# Interface Mutations in a Nanobody against a Bacterial Rieske Domain-Containing Protein

The target is a Rieske domain-containing protein from Bacteria, and the binder is a nanobody. Residues are numbered sequentially along each chain shown, not by an antibody scheme.

Target sequence: MFVAVFPIEDLPPGRSAVVEVGGEEIALFNVKGEIFAIENACPHAGAALGRGDLCEESGTVACPWHGWSIDVRSGACRSDVARVRTFPVRIEGGEILVGLAGEG

Starting design, the first incumbent: DVQLVESGGGLVQAGGSLRVSCAASGRTSIIYAVGWFRQAPGKEREFVAAIGWYGGRTYYADSVKGRFTISRDSAKNTVYLQMNSLKPEDTAVYYCAAIDIFRSGDKNDPSSYAYWGQGTQVTVSS

The two are predicted to dock like this:
Amino acid sequence: MFVAVFPIEDLPPGRSAVVEVGGEEIALFNVKGEIFAIENACPHAGAALGRGDLCEESGTVACPWHGWSIDVRSGACRSDVARVRTFPVRIEGGEILVGLAGEG
Amino acid sequence: DVQLVESGGGLVQAGGSLRVSCAASGRTSIIYAVGWFRQAPGKEREFVAAIGWYGGRTYYADSVKGRFTISRDSAKNTVYLQMNSLKPEDTAVYYCAAIDIFRSGDKNDPSSYAYWGQGTQVTVSS
Repeated sequence: MFVAVFPIEDLPPGRSAVVEVGGEEIALFNVKGEIFAIENACPHAGAALGRGDLCEESGTVACPWHGWSIDVRSGACRSDVARVRTFPVRIEGGEILVGLAGEG
Repeated sequence: DVQLVESGGGLVQAGGSLRVSCAASGRTSIIYAVGWFRQAPGKEREFVAAIGWYGGRTYYADSVKGRFTISRDSAKNTVYLQMNSLKPEDTAVYYCAAIDIFRSGDKNDPSSYAYWGQGTQVTVSS
């Protein structure tokens, strides 16, 4: 199920945002015009990934508390012990839509 | 970019009810959450209630749980605070505030809020 959140013009390249929708806190990242969505809580201590430093070149965000690098496309952490969930993203009519498939 | 305007304040007898409203305009798409704070003379501003903009999850200070209800009308971009069983200690200026999606912080912390209304006075007489 896809839910519209906000216009893509509000999230230009290199920017991050957080939304709370469908019981999920989701971090959104614009990497060179592409929007990626991951769960906002860093696996280790729950720090807000949407407040971390986004590197557009590598497509990674650094956790604001410990600097752990998370790939925003795959959800892979620098350590493979923990991964963050990813959410599908669509752009329709200039709106960002996030897929809320199957996690509760 | 976001403007917030409170309304609905006034004078009410103890035990009575009052509803205050917060109308949001401007770039309302960037709102993450809306909160109500209040400040009585000589006191610090305190958290009352908050609601998530897209998800609608609600949060309440212990002092108002069971008496106050926060809700949102998404069609009108308006957040309501229904205040029942009012007490003289609820007397305060009530402020509406918003957290934007770029800050996303603790909803009970006023420093998380980027946008503030001008406030509406609620006075509860004994």

Structures and outcomes alike are computed, not measured: each change in binding reflects how a structure prediction model rates that variant's interface, and whether any design really binds is unknown.

## R to Y at position 27 and S to F at position 29

Both mutations fall in CDR1. In the incumbent, the binder's R27 forms a salt bridge with the target's D10, and S29 hydrogen-bonds to the same aspartate. The pair therefore replaces a positive charge and a small polar residue with two aromatic ones.

Relative to the incumbent, the double mutation is predicted to make a far poorer binder of the target, and the incumbent stays. The model no longer places either residue with confidence, so no new contacts can be read. A likely reason is that phenylalanine and tyrosine cannot supply the positive charge that R27 offers to D10.

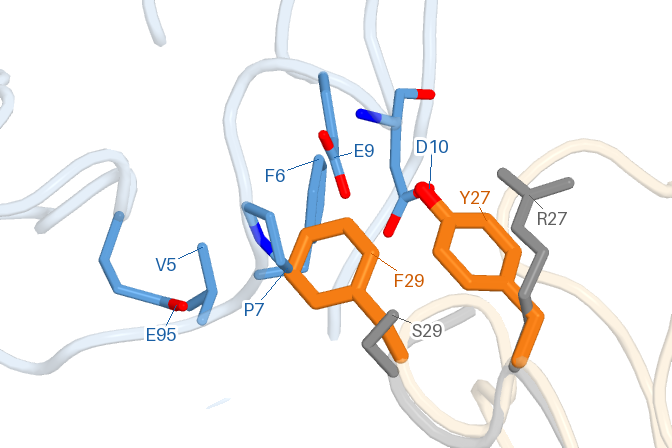
Close-up of S29F and R27Y laid onto the earlier design's pose, with the old side chains gray, the new ones orange and target residues, including P7 and D10, blue. In every panel, a dashed line is a polar contact in that particular model; only those that persist from model to model count as bonds in the text.

## Y to I at position 54 and I to V at position 101

Position 54 lies in CDR2, where the incumbent's tyrosine packs against the target's V5 and V21 and its side chain hydrogen-bonds to the backbone of V5. Position 101 lies in CDR3. Its isoleucine packs on the target's F6 and A17, while its backbone pairs with the backbone of V18.

As a variant of the incumbent, this design is predicted to be a stronger binder of the target, and it becomes the new incumbent. I54 gives up the hydrogen bond but now packs on V5, V19 and V21. V101 keeps every contact of the isoleucine before it. The gain may come from isoleucine's fit among three valines, though the two mutations were not separated.

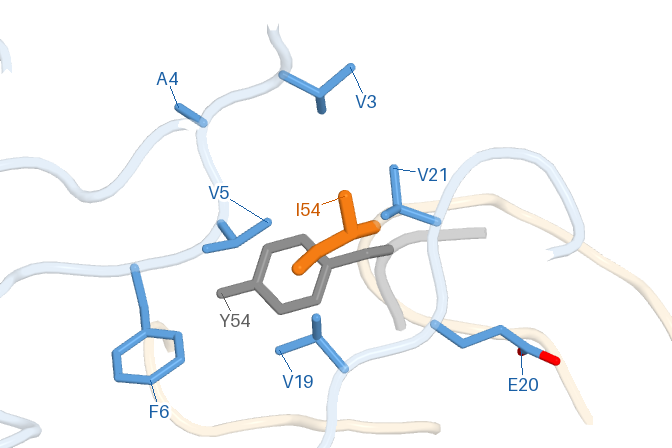
Close-up of Y54I, with the target's V5, V19 and V21 among the residues drawn.

## G to L at position 55 and F to L at position 102

G55, in CDR2, makes a backbone-to-backbone hydrogen bond with the target's E20. F102, in CDR3, packs on the target's R15 and A17. Leucine adds a side chain at the first position and removes an aromatic ring at the second.

The variant with both leucines shows much poorer predicted binding, and the incumbent is kept. Neither leucine is placed confidently. One plausible cause is the bulk added at position 55, where glycine has no side chain to keep clear of the target, but the loss of the ring at 102 could matter as well.

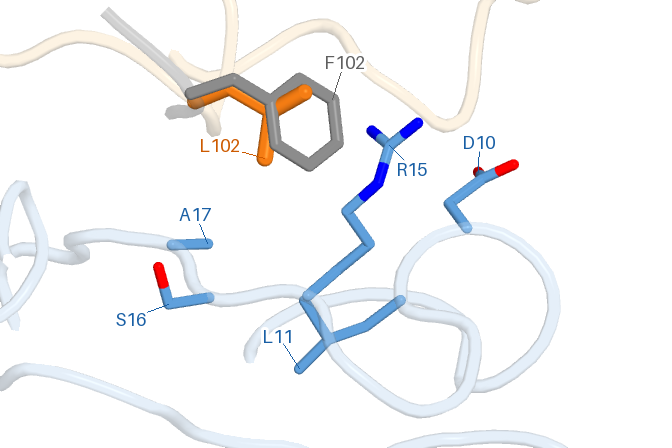
Close-up of F102L, with the target's R15 and A17 among the residues drawn.

## S to P at position 29 and F to L at position 102

S29 now packs on the target's P7 as well as hydrogen-bonding to D10, and F102 still packs on R15 and A17. Here proline replaces the CDR1 serine, alongside the same leucine at position 102.

This mutant is classed, by prediction, as strongly affinity-reducing, and the incumbent is unchanged. Again the model offers no trustworthy placement for either residue. Proline has no hydroxyl with which to replace serine's polar contact to D10, which may contribute. Leucine at 102 has now accompanied two large predicted losses, each time with a partner that could share the blame.

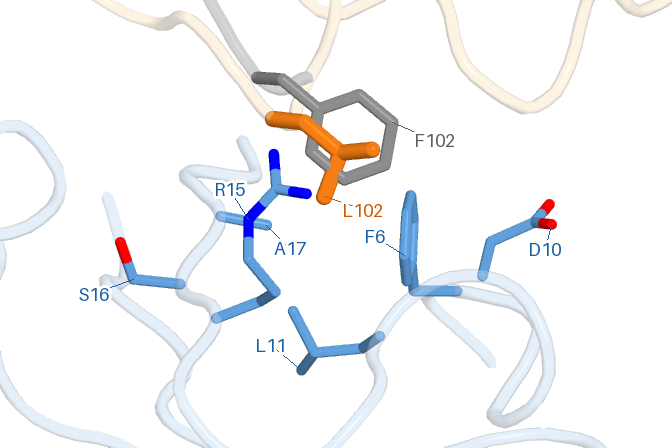
Close-up of F102L, with the target's D10, R15 and A17 among the residues drawn.

## I to W at position 54 and V to P at position 101

I54 packs on the target's V5, V19 and V21. V101 packs on F6 and A17 and pairs through its backbone with V18. The new residues are a much larger aromatic in CDR2 and a proline in CDR3.

Relative to the incumbent, the two mutations are predicted to make a far poorer binder of the target, so the incumbent remains. The pose around both positions becomes uncertain. Proline lacks the backbone N–H of other residues, so it probably disturbs the pairing with V18. Tryptophan's size may add to the problem, and the design cannot tell the two apart.

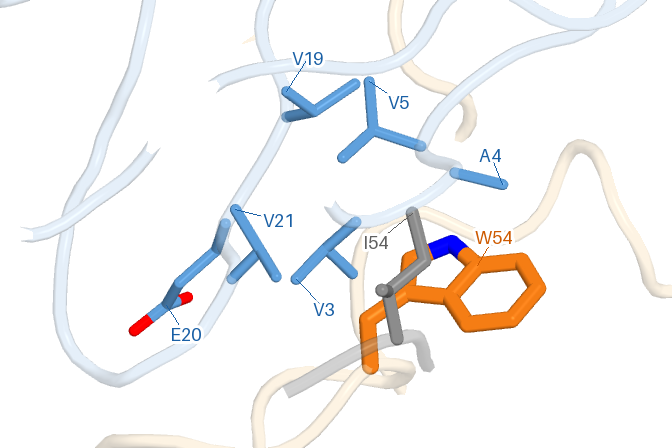
Close-up of I54W, with the target's V5, V19 and V21 among the residues drawn.

## S to F at position 29 and I to V at position 54

This design brings phenylalanine back to position 29, where serine touches P7 and D10, and trims I54 to valine, a side chain one carbon shorter, at the site facing V5, V19 and V21.

As a variant of the incumbent, it is predicted to be a much weaker binder of the target, and it is not carried forward. Neither new residue has a dependable pose. Phenylalanine cannot make serine's hydrogen bond to D10, which is a likely part of the loss. Whether the shorter side chain at 54 also costs something is left open.

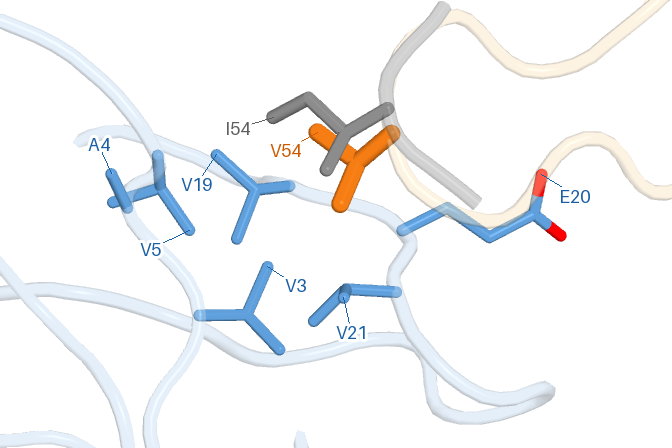
Close-up of I54V laid onto the earlier design's pose, with the target's V5, V19 and V21 among the residues drawn.

## I to R at position 54 and R to T at position 103

The first mutation puts a long, charged side chain where I54 packs on the three target valines. The second replaces R103 in CDR3, whose backbone, not its side chain, hydrogen-bonds to the target's R51.

The variant shows essentially unchanged predicted binding, and the incumbent holds its place. R54 hydrogen-bonds to the backbone of V5 but loses the packing, while T103 keeps the backbone bond to R51. Elsewhere, S29 loses its bond to D10, Y59 loses its bond to E20, and Y32 no longer packs on E20. These losses would suggest a poorer result, so the contacts do not explain the tie. Threonine at 103 may offset some of the cost by removing a positive charge near R51.

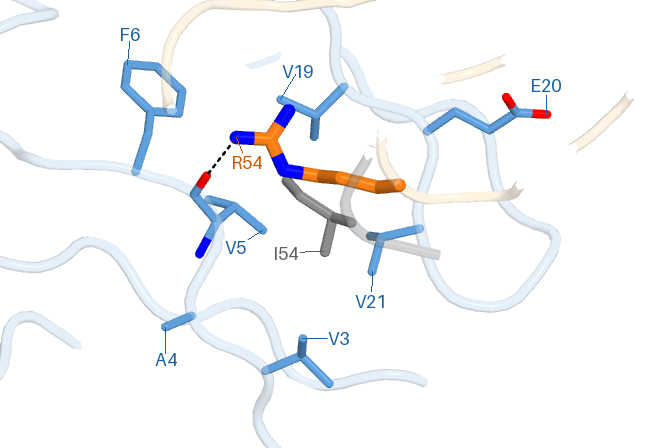
Close-up of I54R, with the target's V5, V19 and V21 among the residues drawn.

## R to E at position 27 and Y to M at position 59

R27 holds its salt bridge with the target's D10. Y59, in CDR2, hydrogen-bonds to the target's E20. The mutations reverse the charge at the first site and remove the hydroxyl at the second.

This mutant is classed, by prediction, as affinity-reducing, and the incumbent stays. E27 now sits close to D10, M59 finds no lasting contact, and I54 stops packing on V19. Repulsion between the two negative charges is a natural explanation, although the loss at position 59 came with it.

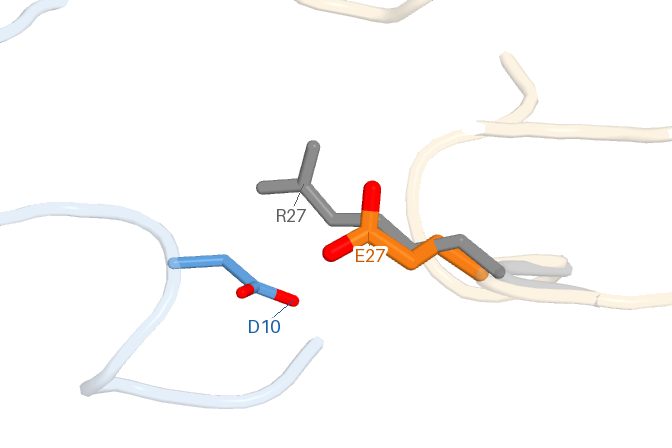
Close-up of R27E, with the target's D10 drawn.

## V to I at position 101 and R to T at position 103

The first mutation restores the starting design's isoleucine at position 101, where valine packs on F6 and A17 and pairs with V18. The second again puts threonine at position 103, where the backbone bonds to R51.

Relative to the incumbent, the pair is predicted to make a better binder of the target and becomes the new incumbent. The listed contacts are the same before and after, so they do not account for the gain. Isoleucine's slightly larger greasy surface against F6 and A17 may help, but threonine's share cannot be separated from it.

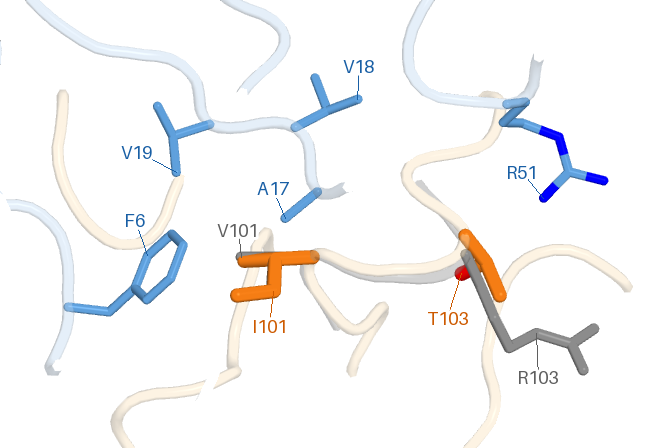
Close-up of V101I and R103T, with the target's F6, A17, V18 and R51 among the residues drawn.

## Y to W at position 59 and S to W at position 104

Y59 hydrogen-bonds to the target's E20, and S104, in CDR3, packs on V18. Both become tryptophan.

As a variant of the incumbent, this design is predicted to be a weaker binder of the target, and the incumbent is retained. W104 reaches widely, packing on V18, E25, A48 and R51 and hydrogen-bonding to E25. G55 gains a backbone bond to E20. Yet W59 makes no steady contact, T103 loses its backbone bond to R51, and K107 trades its salt bridge with E20 for one with E25. The large side chain at 104 probably shifts the loop around it, so that its new contacts replace established ones.

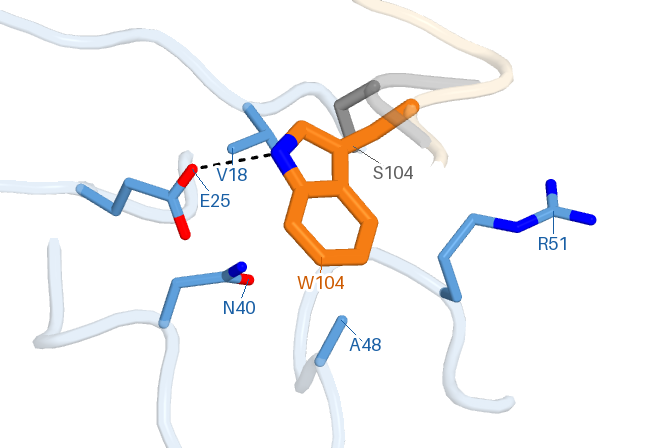
Close-up of S104W, with the target's V18, E25, A48 and R51 among the residues drawn.

## G to K at position 55 and Y to M at position 59

G55 pairs backbone to backbone with the target's E20, and the side chain of Y59 bonds to the same residue. Lysine and methionine replace them.

The variant shows poorer predicted binding and is set aside. K55 pairs with G22 instead of E20, and M59 again has no steady contact. R57 now packs on G23, and the backbone bond to R51 passes from T103 to F102, while I54 loses V19. A side chain at position 55 seems to push the backbone out of register, though the loss of Y59 may weigh as much.

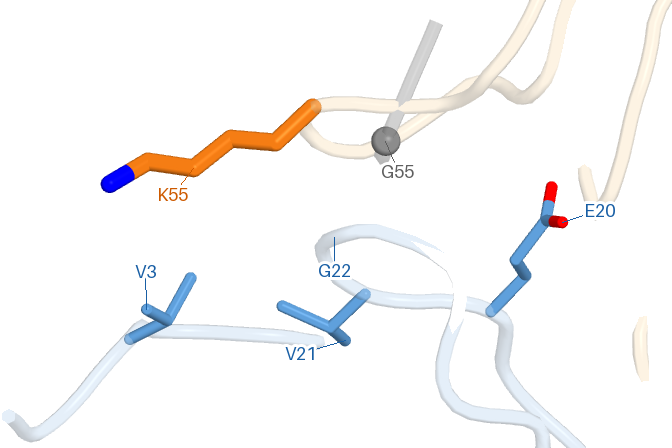
Close-up of G55K, with the target's E20 and G22 among the residues drawn.

## I to N at position 30 and I to W at position 101

I30, in CDR1, packs on the target's D10. I101 packs on F6 and A17 and pairs with V18. One isoleucine becomes polar and the other becomes a large aromatic.

This mutant is classed, by prediction, as strongly affinity-reducing, and the incumbent stands. Neither residue can be placed reliably. Tryptophan is probably too big for a site that has held only isoleucine and valine with a settled pose, but asparagine's part is unknown.

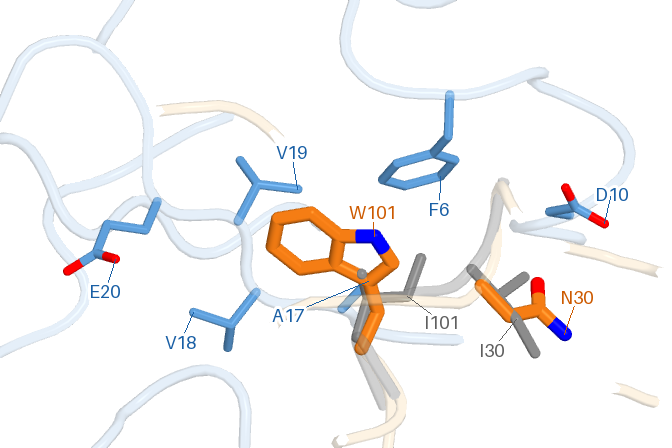
Close-up of I101W and I30N laid onto the earlier design's pose, with the target's F6, D10, A17 and V18 among the residues drawn.

## Y to W at position 32 and I to Y at position 101

Y32, in CDR1, packs on the target's V18, V19 and E20 and hydrogen-bonds to E25. Tryptophan replaces it, while tyrosine takes the place of I101.

Relative to the incumbent, the pair is predicted to make a far poorer binder of the target, and the incumbent is kept. No reliable pose emerges at either position. Tyrosine is bulkier and more polar than isoleucine, which suits the surroundings of F6 and A17 less well. Tryptophan's effect at 32 cannot be judged separately.

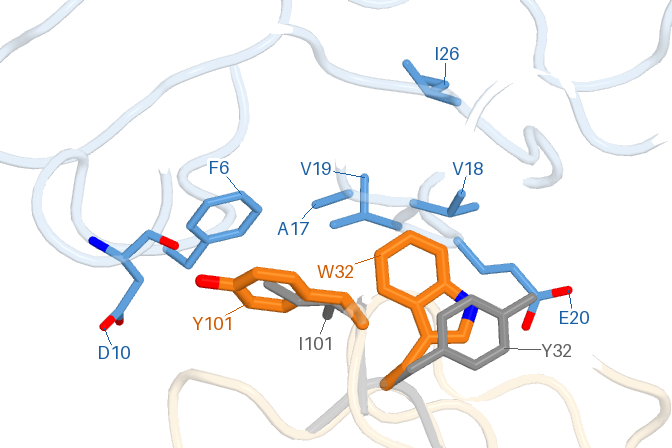
Close-up of Y32W and I101Y laid onto the earlier design's pose, with the target's F6, A17, V18 and V19 among the residues drawn.

## I to Y at position 54 and T to W at position 103

This design returns the starting tyrosine to position 54, in place of the isoleucine on V5, V19 and V21. It also puts tryptophan at position 103, where threonine's backbone bonds to R51.

As a variant of the incumbent, it is predicted to be a much weaker binder of the target and goes no further. Y54 recovers its hydrogen bond to the backbone of V5 but packs on V5 alone. W103 keeps the backbone bond, and S29 loses its packing on P7. The lost valine packing fits the direction of the change, but the contacts look too modest to explain its size.

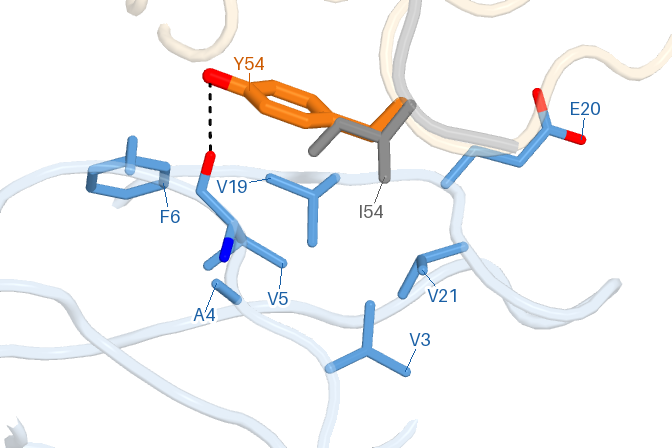
Close-up of I54Y, with the target's V5, V19 and V21 among the residues drawn.

## F to Y at position 102 and S to A at position 104

F102 packs on the target's R15 and A17, and its neighbor S104 packs on V18. The first mutation adds a hydroxyl to the ring, and the second removes one from the serine.

The variant shows better predicted binding and becomes the new incumbent. Y102 keeps the packing on R15 and A17 and adds a side-chain hydrogen bond to the backbone of D10. A104 still packs on V18. The extra hydrogen bond is the likeliest source of the gain, though alanine, which buries no unpaired hydroxyl against the valine, may share in it.

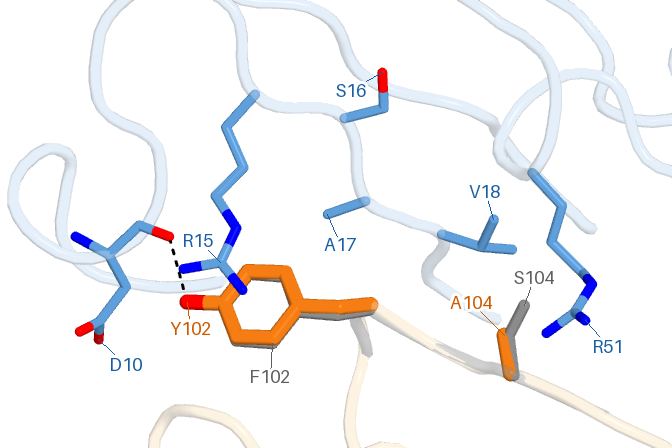
Close-up of F102Y and S104A, with the target's D10, R15, A17 and V18 among the residues drawn.

## S to W at position 29 and Y to K at position 59

S29 packs on P7 and bonds to D10, and Y59 bonds to E20. Tryptophan and lysine replace them.

This mutant is classed, by prediction, as affinity-reducing, and the incumbent is not displaced. W29 packs on both F6 and P7 and keeps a hydrogen bond to D10. K59, despite a charge opposite to that of E20, makes no steady contact. R57 forms a salt bridge with E20 and bonds to the backbone of G23, while Y32 loses its packing on E20 and I54 its packing on V19. The new contacts seem to come at the expense of the older packing.

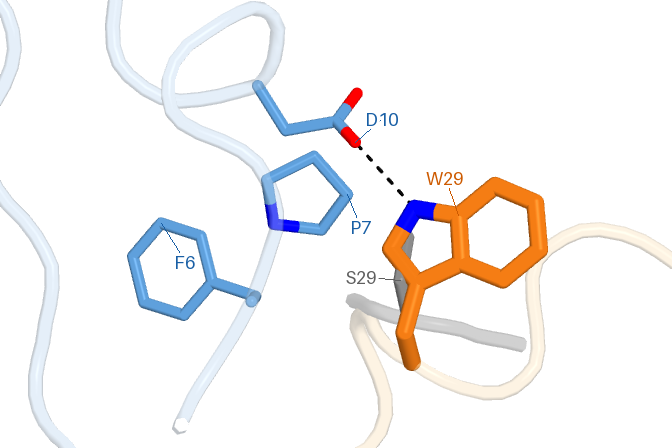
Close-up of S29W, with the target's F6, P7 and D10 drawn.

## The final design

The best design is the incumbent carrying Y102 and A104. It differs from the starting design by Y to I at position 54, F to Y at 102, R to T at 103 and S to A at 104. Its binding is predicted to be far better than the starting design's, with a confidently modelled interface.

Final design: DVQLVESGGGLVQAGGSLRVSCAASGRTSIIYAVGWFRQAPGKEREFVAAIGWIGGRTYYADSVKGRFTISRDSAKNTVYLQMNSLKPEDTAVYYCAAIDIYTAGDKNDPSSYAYWGQGTQVTVSS

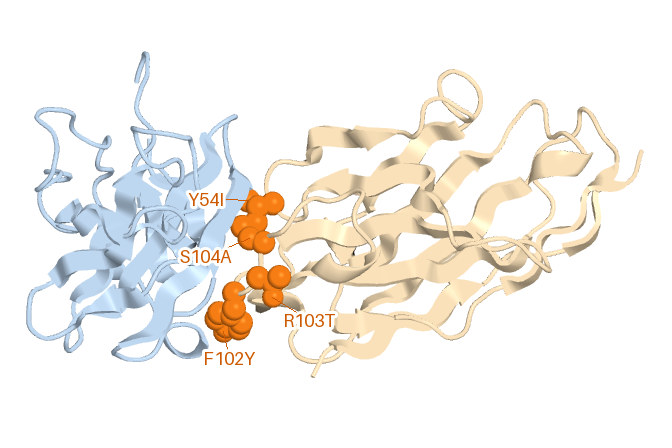
The whole final complex, with the target pale blue, the binder pale orange and the side chains that differ from the start shown as orange spheres.

## What this target wants from a binder

The predictions favor a binder that combines greasy packing on the target's valine-rich strands with polar and charged contacts at their acidic neighbors. Because every design changed two positions at once, most of these lessons are tendencies, not isolated effects.

At position 54, isoleucine is favored, since it packs on V5, V19 and V21 together. Arginine only tied, and tryptophan, valine and tyrosine all came with large predicted losses. Position 101 favors a compact aliphatic side chain: isoleucine and valine both keep the contacts with F6, A17 and V18, whereas proline, tryptophan and tyrosine each accompanied a collapse in confidence.

The acidic residues call for matching partners. D10 is best met by a positive charge at position 27 and a small polar serine at 29, where phenylalanine, proline and tryptophan all came with losses. E20 is served by the tyrosine at 59, which methionine, tryptophan and lysine failed to replace, and by K107, which was never varied. Glycine at 55 is also worth keeping, as both side chains tried there came with poorer predictions.

In CDR3, position 102 favors an aromatic residue, and tyrosine adds a hydrogen bond to the backbone of D10. Position 104 favors a small residue against V18. At 103 the useful contact comes from the backbone, so threonine serves well, while tryptophan appeared only in a much poorer design. I30 and Y32 are best left alone, though each was tested only once and beside a disruptive change at 101.

Above all, the predictions warn against bulky additions where the fit is already close, and against negative charge facing D10. They also show that a new contact is no gain if it costs established ones.